Side chains at the interface of a nanobody and a cupin protein

The starting design is a 116-residue nanobody that sets all three of its CDR loops against strands and loops of the target, a cupin type-2 domain-containing protein from Pseudomonadota. All structures here are computed, and every binding outcome is a prediction drawn from a modeled interface rather than a measurement.

Target sequence, possibly one domain of the protein: MFNIKIETPSLWRGLATAGIVLTAASAASAGDCPADKFKPDVREKVDFKAVGVTDTTLGSIDLEKEPANIKGRELRFRKLVIQPDGIVPWHSHGDRPALIYVAEGEIIEYASNCVVPIVHKAGEIRPEKSGTSHWWKNLGDKTVVLFVGDVRRDPDDHHM

Starting design: QLQLVESGGGLVQAGGSMRLSCAASGTFSILRMGWHRQAPGKQRELVAKIFGESPYYDDSVKGRFTISRDNTKNTVYLQMNSLKVEDTAVYYCAAFTDVNNPDYYWGQGTQVTVSS

Here is the predicted structure of the unmutated complex.
Amino acid sequence: MFNIKIETPSLWRGLATAGIVLTAASAASAGDCPADKFKPDVREKVDFKAVGVTDTTLGSIDLEKEPANIKGRELRFRKLVIQPDGIVPWHSHGDRPALIYVAEGEIIEYASNCVVPIVHKAGEIRPEKSGTSHWWKNLGDKTVVLFVGDVRRDPDDHHM
Amino acid sequence: QLQLVESGGGLVQAGGSMRLSCAASGTFSILRMGWHRQAPGKQRELVAKIFGESPYYDDSVKGRFTISRDNTKNTVYLQMNSLKVEDTAVYYCAAFTDVNNPDYYWGQGTQVTVSS
């Protein structure tokens, strides 16, 4: 079980409430930012490249052609494979909602609005919606597999 | 900021044992700690790392080295048994933290010399 340390760069209250209480197993909450660690814009965008990541589209549905009739949108299903020490670089979910299912392994999320890193374990789902910006790293020694369902703009639309 | 201080290195006969320690100090949370080594004229290579309670070892040290971690002291240990001359190297402590940066923090290293 991975222990995610809970520390803040700004204040000593982490000593009393978060950092010292580091249960031997945990600095961070599985799957969610703890309510007392939520802080808008606590992490800023950093520029680094993807490392050890493959991202494969497995299928898609043109939602404009379905009764849902959502113009300019497709429902996409993707598979990400992230090697040990792999890095998914900073990205934001403006108008592209997603559901991330962790199929294999554990991966660490560094979210813009969470003071502590967030551990995501196999079997968990991470919803990603507007206001979410983050990067991810595989700190383990096994490959991580994520399945991602998202609603994105038409492939000819280069909006991210 | 974050400092990693290795200790426990020195001279040991082949077949002997040695224990390295690395203490981390600073305001950061440590997610993963590990040991790398660099022999003269060679690249730095991973020896062992520990993420949560899951240790990982390079094949060259499996069964001889044991990594352990005391989270209350932010300290990682490397117990090295059945040492061989080819284990001679500078051993560096490495840590990955909660900081918004994917790079490792490194210690200054401690020399381990295994004599035949």
């Amino acid at each position: 079980m991975f222990n995610i340390k809970i520390e803040t760069p700004s204040l000593w209250r982490g000593l009393a409430t978060a950092g010292i209480v580091l249960t031997a197993a945990s600095a961070a909450s599985a799957g969610d930012c703890p309510a007392d660690k939520f802080k808008p814009d606590v992490r800023e965008k950093v520029d680094f490249k993807a490392v050890g990541v493959t991202d494969t589209t497995l299928g898609s549905i043109d939602l404009e052609k379905e009764p849902a009739n959502i113009k300019g949108r497709e429902l996409r299903f993707r598979k990400l494979v992230i090697q040990p020490d792999g890095i998914v670089p900073w990205h934001s979910h403006g108008d592209r909602p997603a559901l991330i299912y962790v199929a294999e392994g554990e991966i660490i999320e560094y979210a813009s609005n969470c003071v502590v890193p967030i551990v995501h374990k196999a079997g968990e789902i991470r919803p990603e919606k507007s206001g979410t910006s983050h990067w991810w790293k595989n700190l383990g020694d096994k490959t991580v597999v994520l399945f991602v369902g998202d609603v994105r703009r038409d492939p000819d639309d280069h909006h991210m | 900021q974050l400092q990693l201080v290795e200790s426990g290195g020195g001279l040991v006969q082949a077949g002997g044992s040695m224990r390295l320690s690395c203490a981390a100090s600073g305001t950061f949370s440590i997610l993963r700690m590990g040991w790398h080594r660099q022999a003269p004229g060679k690249q730095r290579e991973l020896v062992a790392k520990i993420f949560g309670e899951s240790p990982y070892y390079d094949d060259s040290v499996k069964g001889r080295f044991t990594i352990s971690r005391d989270n209350t002291k932010n300290t990682v240990y490397l117990q090295m048994n059945s040492l061989k001359v080819e284990d001679t190297a500078v051993y560096y402590c490495a840590a990955f933290t909660d900081v918004n940066n994917p790079d490792y923090y490194w210690g200054q290293g401690t020399q381990v010399t295994v004599s035949s």

Numbering is sequential along each chain, with no antibody scheme. The binder's Arg32 and Lys49 form salt bridges with target Asp85, while its Leu31, Phe51 and Phe96 gather around target Leu139. CDR3 also lies against the target's Arg43, Tyr110, Trp135 and Lys137. This design is the first running best, and each mutant is made from the current running best and compared with it.

What happens with Leu31→Trp and Asn100→Phe together? Leu31 in CDR1 rests on target Pro117 and Leu139. Asn100 in CDR3 touches target Arg43 and hydrogen-bonds to Trp135 and the Glu44 backbone.

Prediction: A large loss, with no reliable placement of the binder. Both side chains grow, and phenylalanine cannot make asparagine's hydrogen bonds, so either substitution could be responsible.

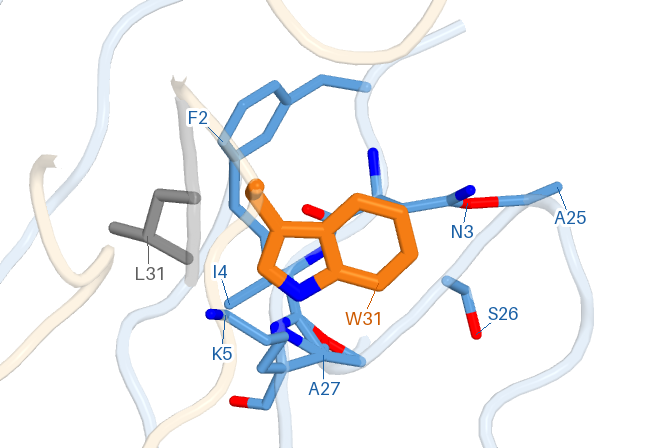
Leu31→Trp is laid onto the earlier pose near target Phe2 to Lys5 and Ala25 to Ala27, with the old side chain gray, the new one orange and target residues blue. These views use one predicted model apiece and draw its polar contacts as dashes; only those that persist from model to model count as bonds in the text.

How does Thr97→Tyr fare? This CDR3 threonine hydrogen-bonds through its backbone to target Tyr110.

Prediction: It is expected to hurt badly, and the model finds no convincing fit. A backbone bond depends on the loop's shape, which a bulky ring in place of a small, branched side chain may disturb.

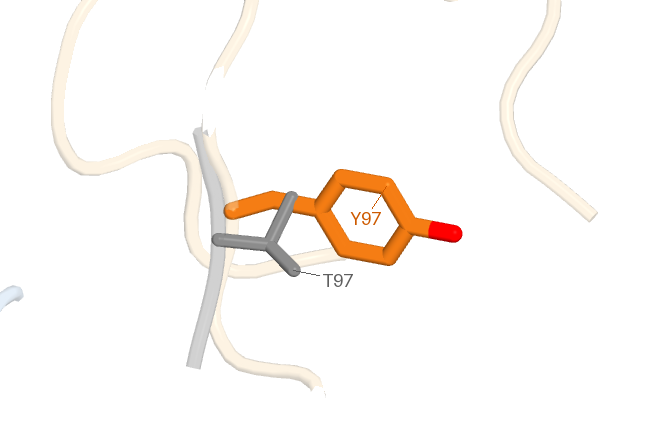
Thr97→Tyr is shown with no target residue near enough to draw.

What does Leu31→Trp do alone? The leucine on target Pro117 and Leu139 is replaced, while binder Asn100 stays.

Prediction: Again the predicted loss is large and the pose uncertain. Tryptophan at 31 is enough to cause it, probably because the double ring is too big for leucine's space. The effect of Asn100→Phe itself remains unknown.

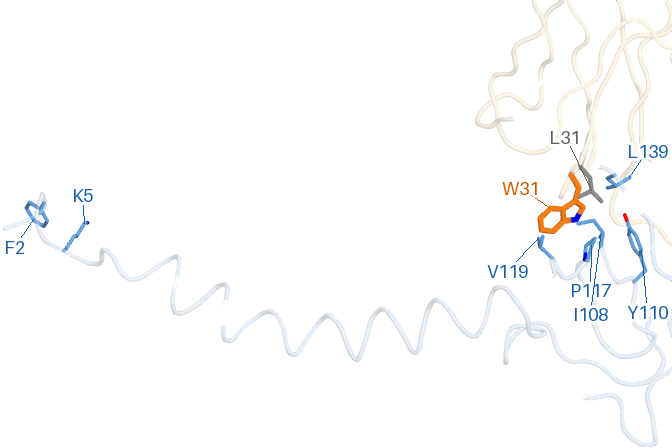
Leu31→Trp is shown among target residues including Ile108, Tyr110, Pro117 and Leu139.

What follows from pairing Phe51→Ser with Asn100→Thr? Phe51 in CDR2 lies against target Ile108, Leu139 and Gly140, and Asn100 bonds to target Glu44 and Trp135.

Prediction: The pair is predicted to diminish binding sharply, and no dependable pose emerges. Serine offers little packing surface, and threonine may not reach asparagine's partners, but their effects cannot be separated.

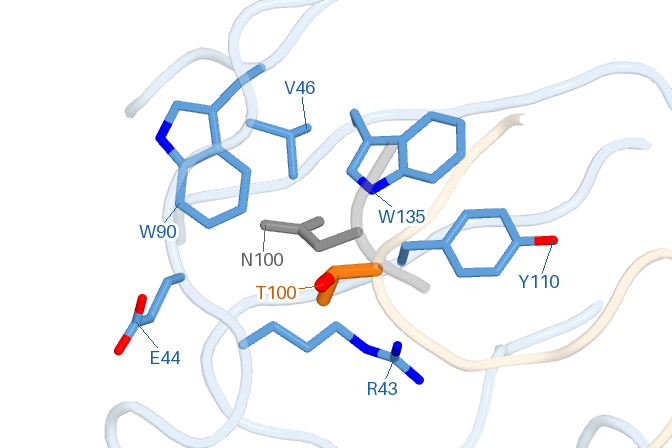
Asn100→Thr is shown with target Arg43, Glu44, Val46, Trp90, Tyr110 and Trp135.

How about Phe51→His with Asn101→Ser? Phe51 covers target Ile108, Leu139 and Gly140, whereas Asn101 in CDR3 only grazes target Trp135.

Prediction: A gain, and this mutant becomes the running best. His51 keeps just the Leu139 contact, and Ser101 still grazes Trp135. Elsewhere, binder Tyr104 settles against target Asp85, and binder Arg32 loses a hydrogen bond to the Leu139 backbone. A smaller, more polar ring may suit position 51, though this mutant alone cannot assign the credit.

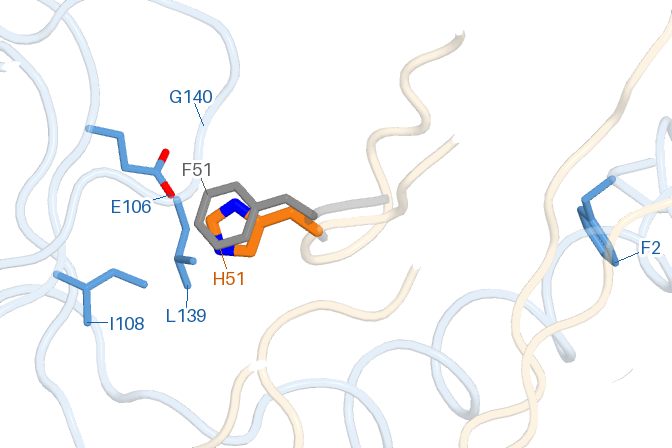
Phe51→His is shown with target Phe2, Glu106, Ile108, Leu139 and Gly140.

What is the effect of Val99→Ser? This CDR3 valine makes only glancing contact with target Arg43, Tyr110 and Trp135.

Prediction: Serine is expected to help and is carried forward. It brushes the same residues, so the contacts do not explain the gain. A small polar side chain may be more comfortable than a hydrophobic one where the target offers little cover.

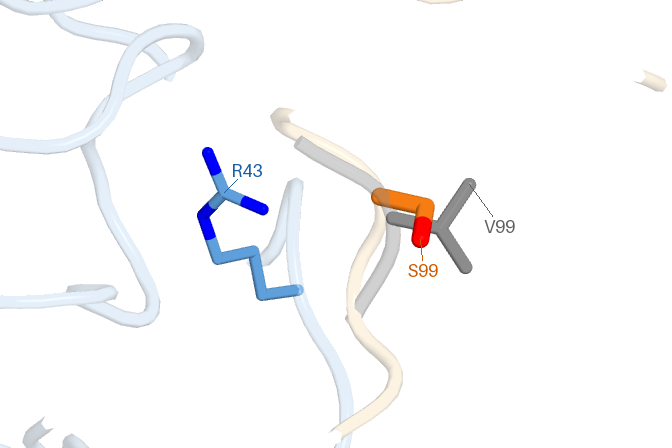
Val99→Ser is shown beside target Arg43.

What comes of Gly52→Arg? This CDR2 glycine has no lasting contact with the target.

Prediction: A loss, so glycine stays. Arg52 forms a salt bridge with target Glu106, but the binder shifts. The new bridge may cost more in overall fit than it returns, or the loop may need glycine's flexibility.

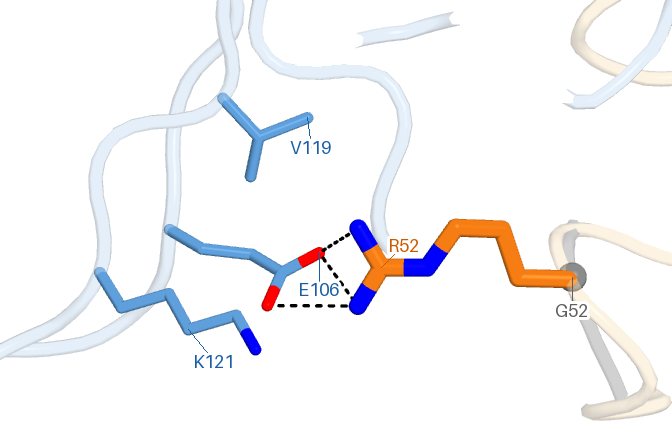
Gly52→Arg is shown near target Glu106, Val119 and Lys121, with the earlier binder laid onto the mutant's pose.

How does Tyr104→Asp compare? Tyr104 in CDR3 leans on target Asp85 and hydrogen-bonds to it.

Prediction: The substitution is predicted to boost binding and joins the running best. Asp104 makes no steady target contact, but the pose shifts, restoring the salt bridge from binder Lys49 to Asp85 and a hydrogen bond from the binder's Pro102 backbone to target Lys137. In exchange, Arg32 stops packing against target Leu139, and Lys49 gives up a bond to the target's Gly140 backbone. The benefit seems indirect, perhaps because removing the ring lets other residues seat better.

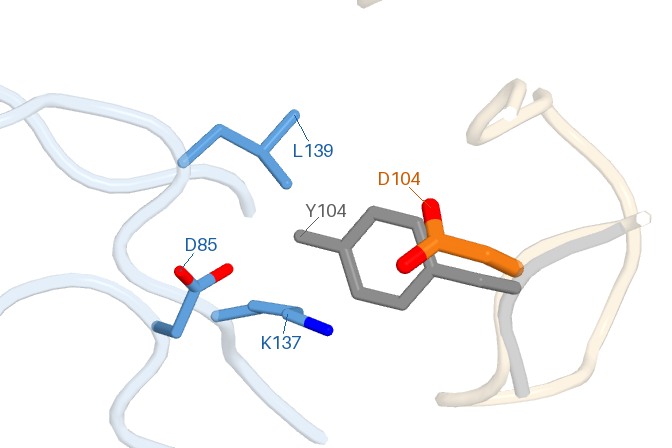
Tyr104→Asp is shown with target Asp85, Lys137 and Leu139.

What does Pro102→Met do? This CDR3 proline nestles against target Phe48, Ile87 and Trp135, with its backbone bonded to Lys137.

Prediction: It is expected to hurt, so proline is kept. Methionine reaches the same hydrophobic patch, but the backbone bond disappears. Proline's rigid ring probably holds the loop in a shape that allows both.

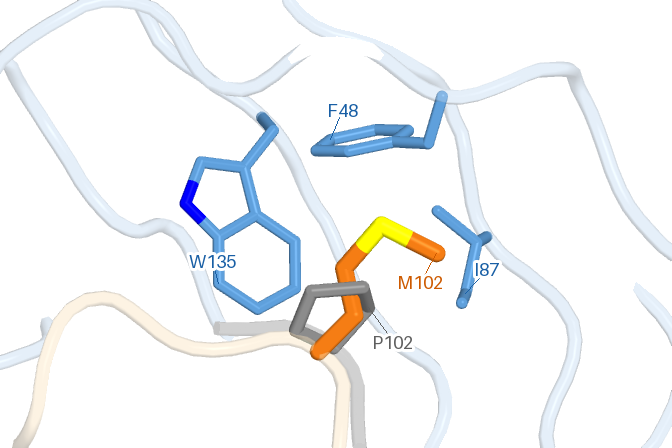
Pro102→Met is shown against target Phe48, Ile87 and Trp135.

What if Asp98→Glu accompanies Pro102→Phe? Asp98 in CDR3 touches target Pro117 and bonds through its backbone to Arg43, while Pro102 sits on the hydrophobic patch.

Prediction: A large loss, with no trustworthy pose. Phenylalanine, like methionine, removes proline's constraint and may also crowd the patch, but the longer acid at 98 could contribute too.

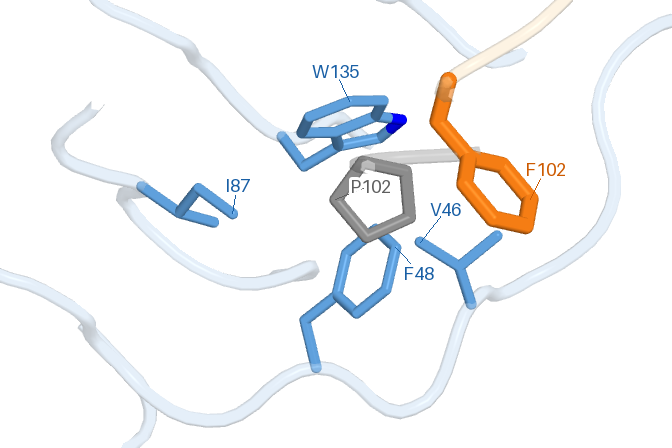
Pro102→Phe is shown with target Val46, Phe48, Ile87 and Trp135.

How do Ser29→Arg and Arg32→Tyr act together in CDR1? Ser29 touches target Ala27. In the running best, Arg32 pairs with target Asp85, lies near the like-charged Lys137 and once more bonds to the Leu139 backbone.

Prediction: Predicted binding falls steeply, and the binder cannot be placed with confidence. Tyrosine cannot form the salt bridge, and arginine may be too bulky at 29. Either could account for the loss.

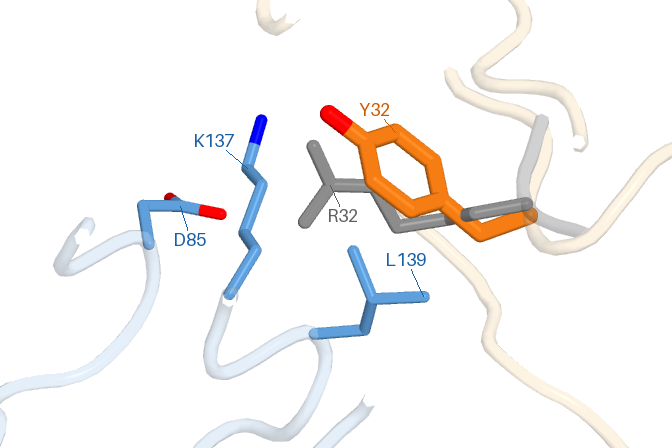
Arg32→Tyr is shown with target Asp85, Lys137 and Leu139.

What happens when Ser101→Asn restores the starting residue? The serine only skims target Trp135.

Prediction: Essentially no change, and Ser101 stays. Asparagine skims Trp135 just as lightly. This suggests that His51 drove the earlier paired gain, although other positions have changed since.

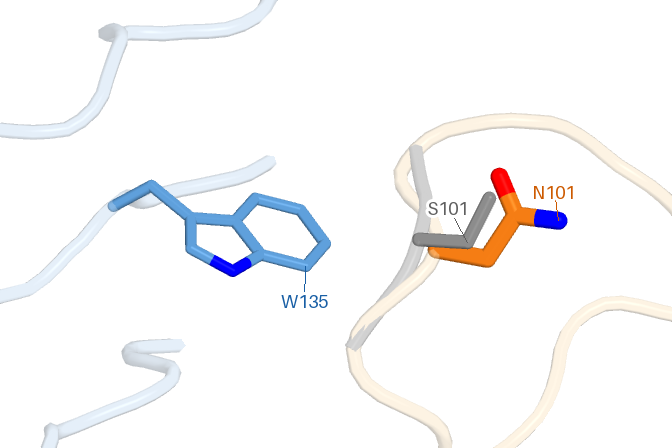
Ser101→Asn is shown beside target Trp135.

What results from Ile30→Thr with Lys49→Ala? Ile30 in CDR1 scarcely reaches target Ala27, and Lys49 in CDR2 pairs with target Asp85.

Prediction: The pair is expected to hurt greatly. The binder moves, and neither new residue holds a target contact. The missing salt bridge is a plausible cause, but Ile30 may also support its own loop, and neither substitution is tested alone.

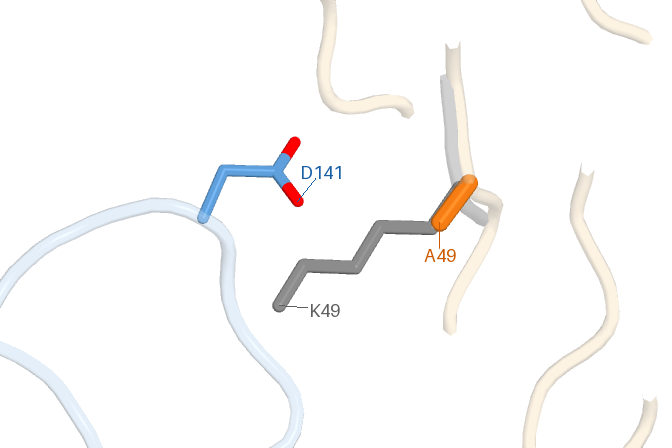
Lys49→Ala is shown near target Asp141, with the earlier binder laid onto the mutant's pose.

How does CDR3 respond to Thr97→Glu and Ser101→Asp? The Thr97 backbone bonds to target Tyr110, and Ser101 lies at the edge of target Trp135.

Prediction: A large loss, leaving the pose unresolved. The added acids may repel the binder's own Asp98 and Asp104 and distort the loop. As the tyrosine mutant suggests, position 97 may also need threonine's compact shape.

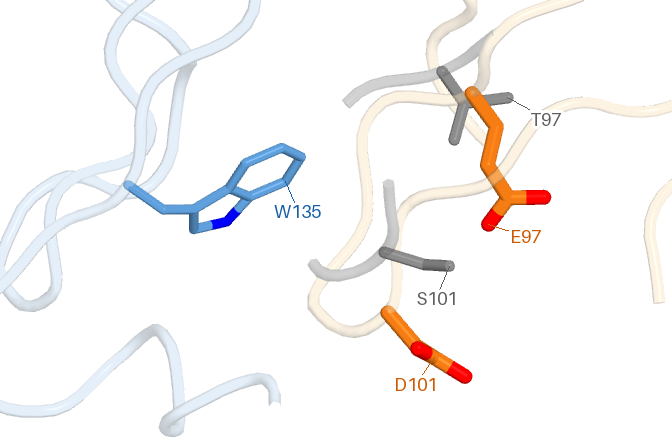
Ser101→Asp and Thr97→Glu are shown with target Trp135.

What does Arg32→Lys change? The arginine pairs with target Asp85 and bonds to the Leu139 backbone, close to Lys137.

Prediction: It is predicted to diminish binding greatly, so arginine stays. Lys32 still pairs with Asp85, but the backbone bond is gone, the pose shifts and binder Lys49 loses its own salt bridge. Charge alone seems insufficient: arginine's broad, forked tip can engage several partners at once and probably fixes the binder's position.

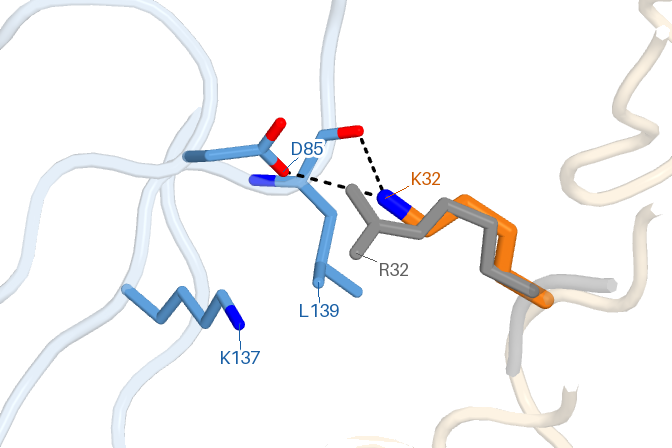
Arg32→Lys is shown with target Asp85, Lys137 and Leu139.

The best design overall carries Phe51→His, Val99→Ser, Asn101→Ser and Tyr104→Asp. It shows a large predicted gain over the start, and its interface is modeled with confidence.

Final design: QLQLVESGGGLVQAGGSMRLSCAASGTFSILRMGWHRQAPGKQRELVAKIHGESPYYDDSVKGRFTISRDNTKNTVYLQMNSLKVEDTAVYYCAAFTDSNSPDDYWGQGTQVTVSS

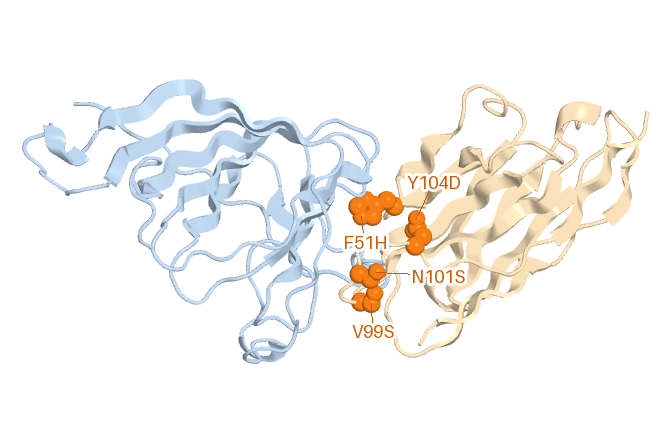
The final complex is shown with the target pale blue, the binder pale orange and side chains that differ from the start as orange spheres.

Against this target, the predictions favor a binder that meets target Asp85 with arginine at 32 and lysine at 49. Around target Leu139 they favor leucine at 31, histidine at 51 and phenylalanine at 96, which also touches target Tyr110, Trp135 and Lys137. Binder Ser29 and Tyr56 add packing against target Ala27 and Asp141, respectively. Phe96 and Tyr56 are never varied, so their value is inferred from contacts alone.

In CDR3, the favored design keeps Thr97 and Asp98, whose backbones bond to target Tyr110 and Arg43, along with Asn100 for its bonds to target Glu44 and Trp135. It places a rigid proline at 102 on the target's Phe48, Ile87 and Trp135 patch. Serine is preferred to valine at 99 and aspartate to tyrosine at 104, while 101 accepts serine or asparagine.

The predictions argue against large rings at 31 and 97, replacing Pro102, arginine at 52, acids at 97 and 101 together, and even lysine in place of Arg32. They favor keeping the central contacts intact and using smaller, more polar side chains at the bordering positions 51, 99 and 104.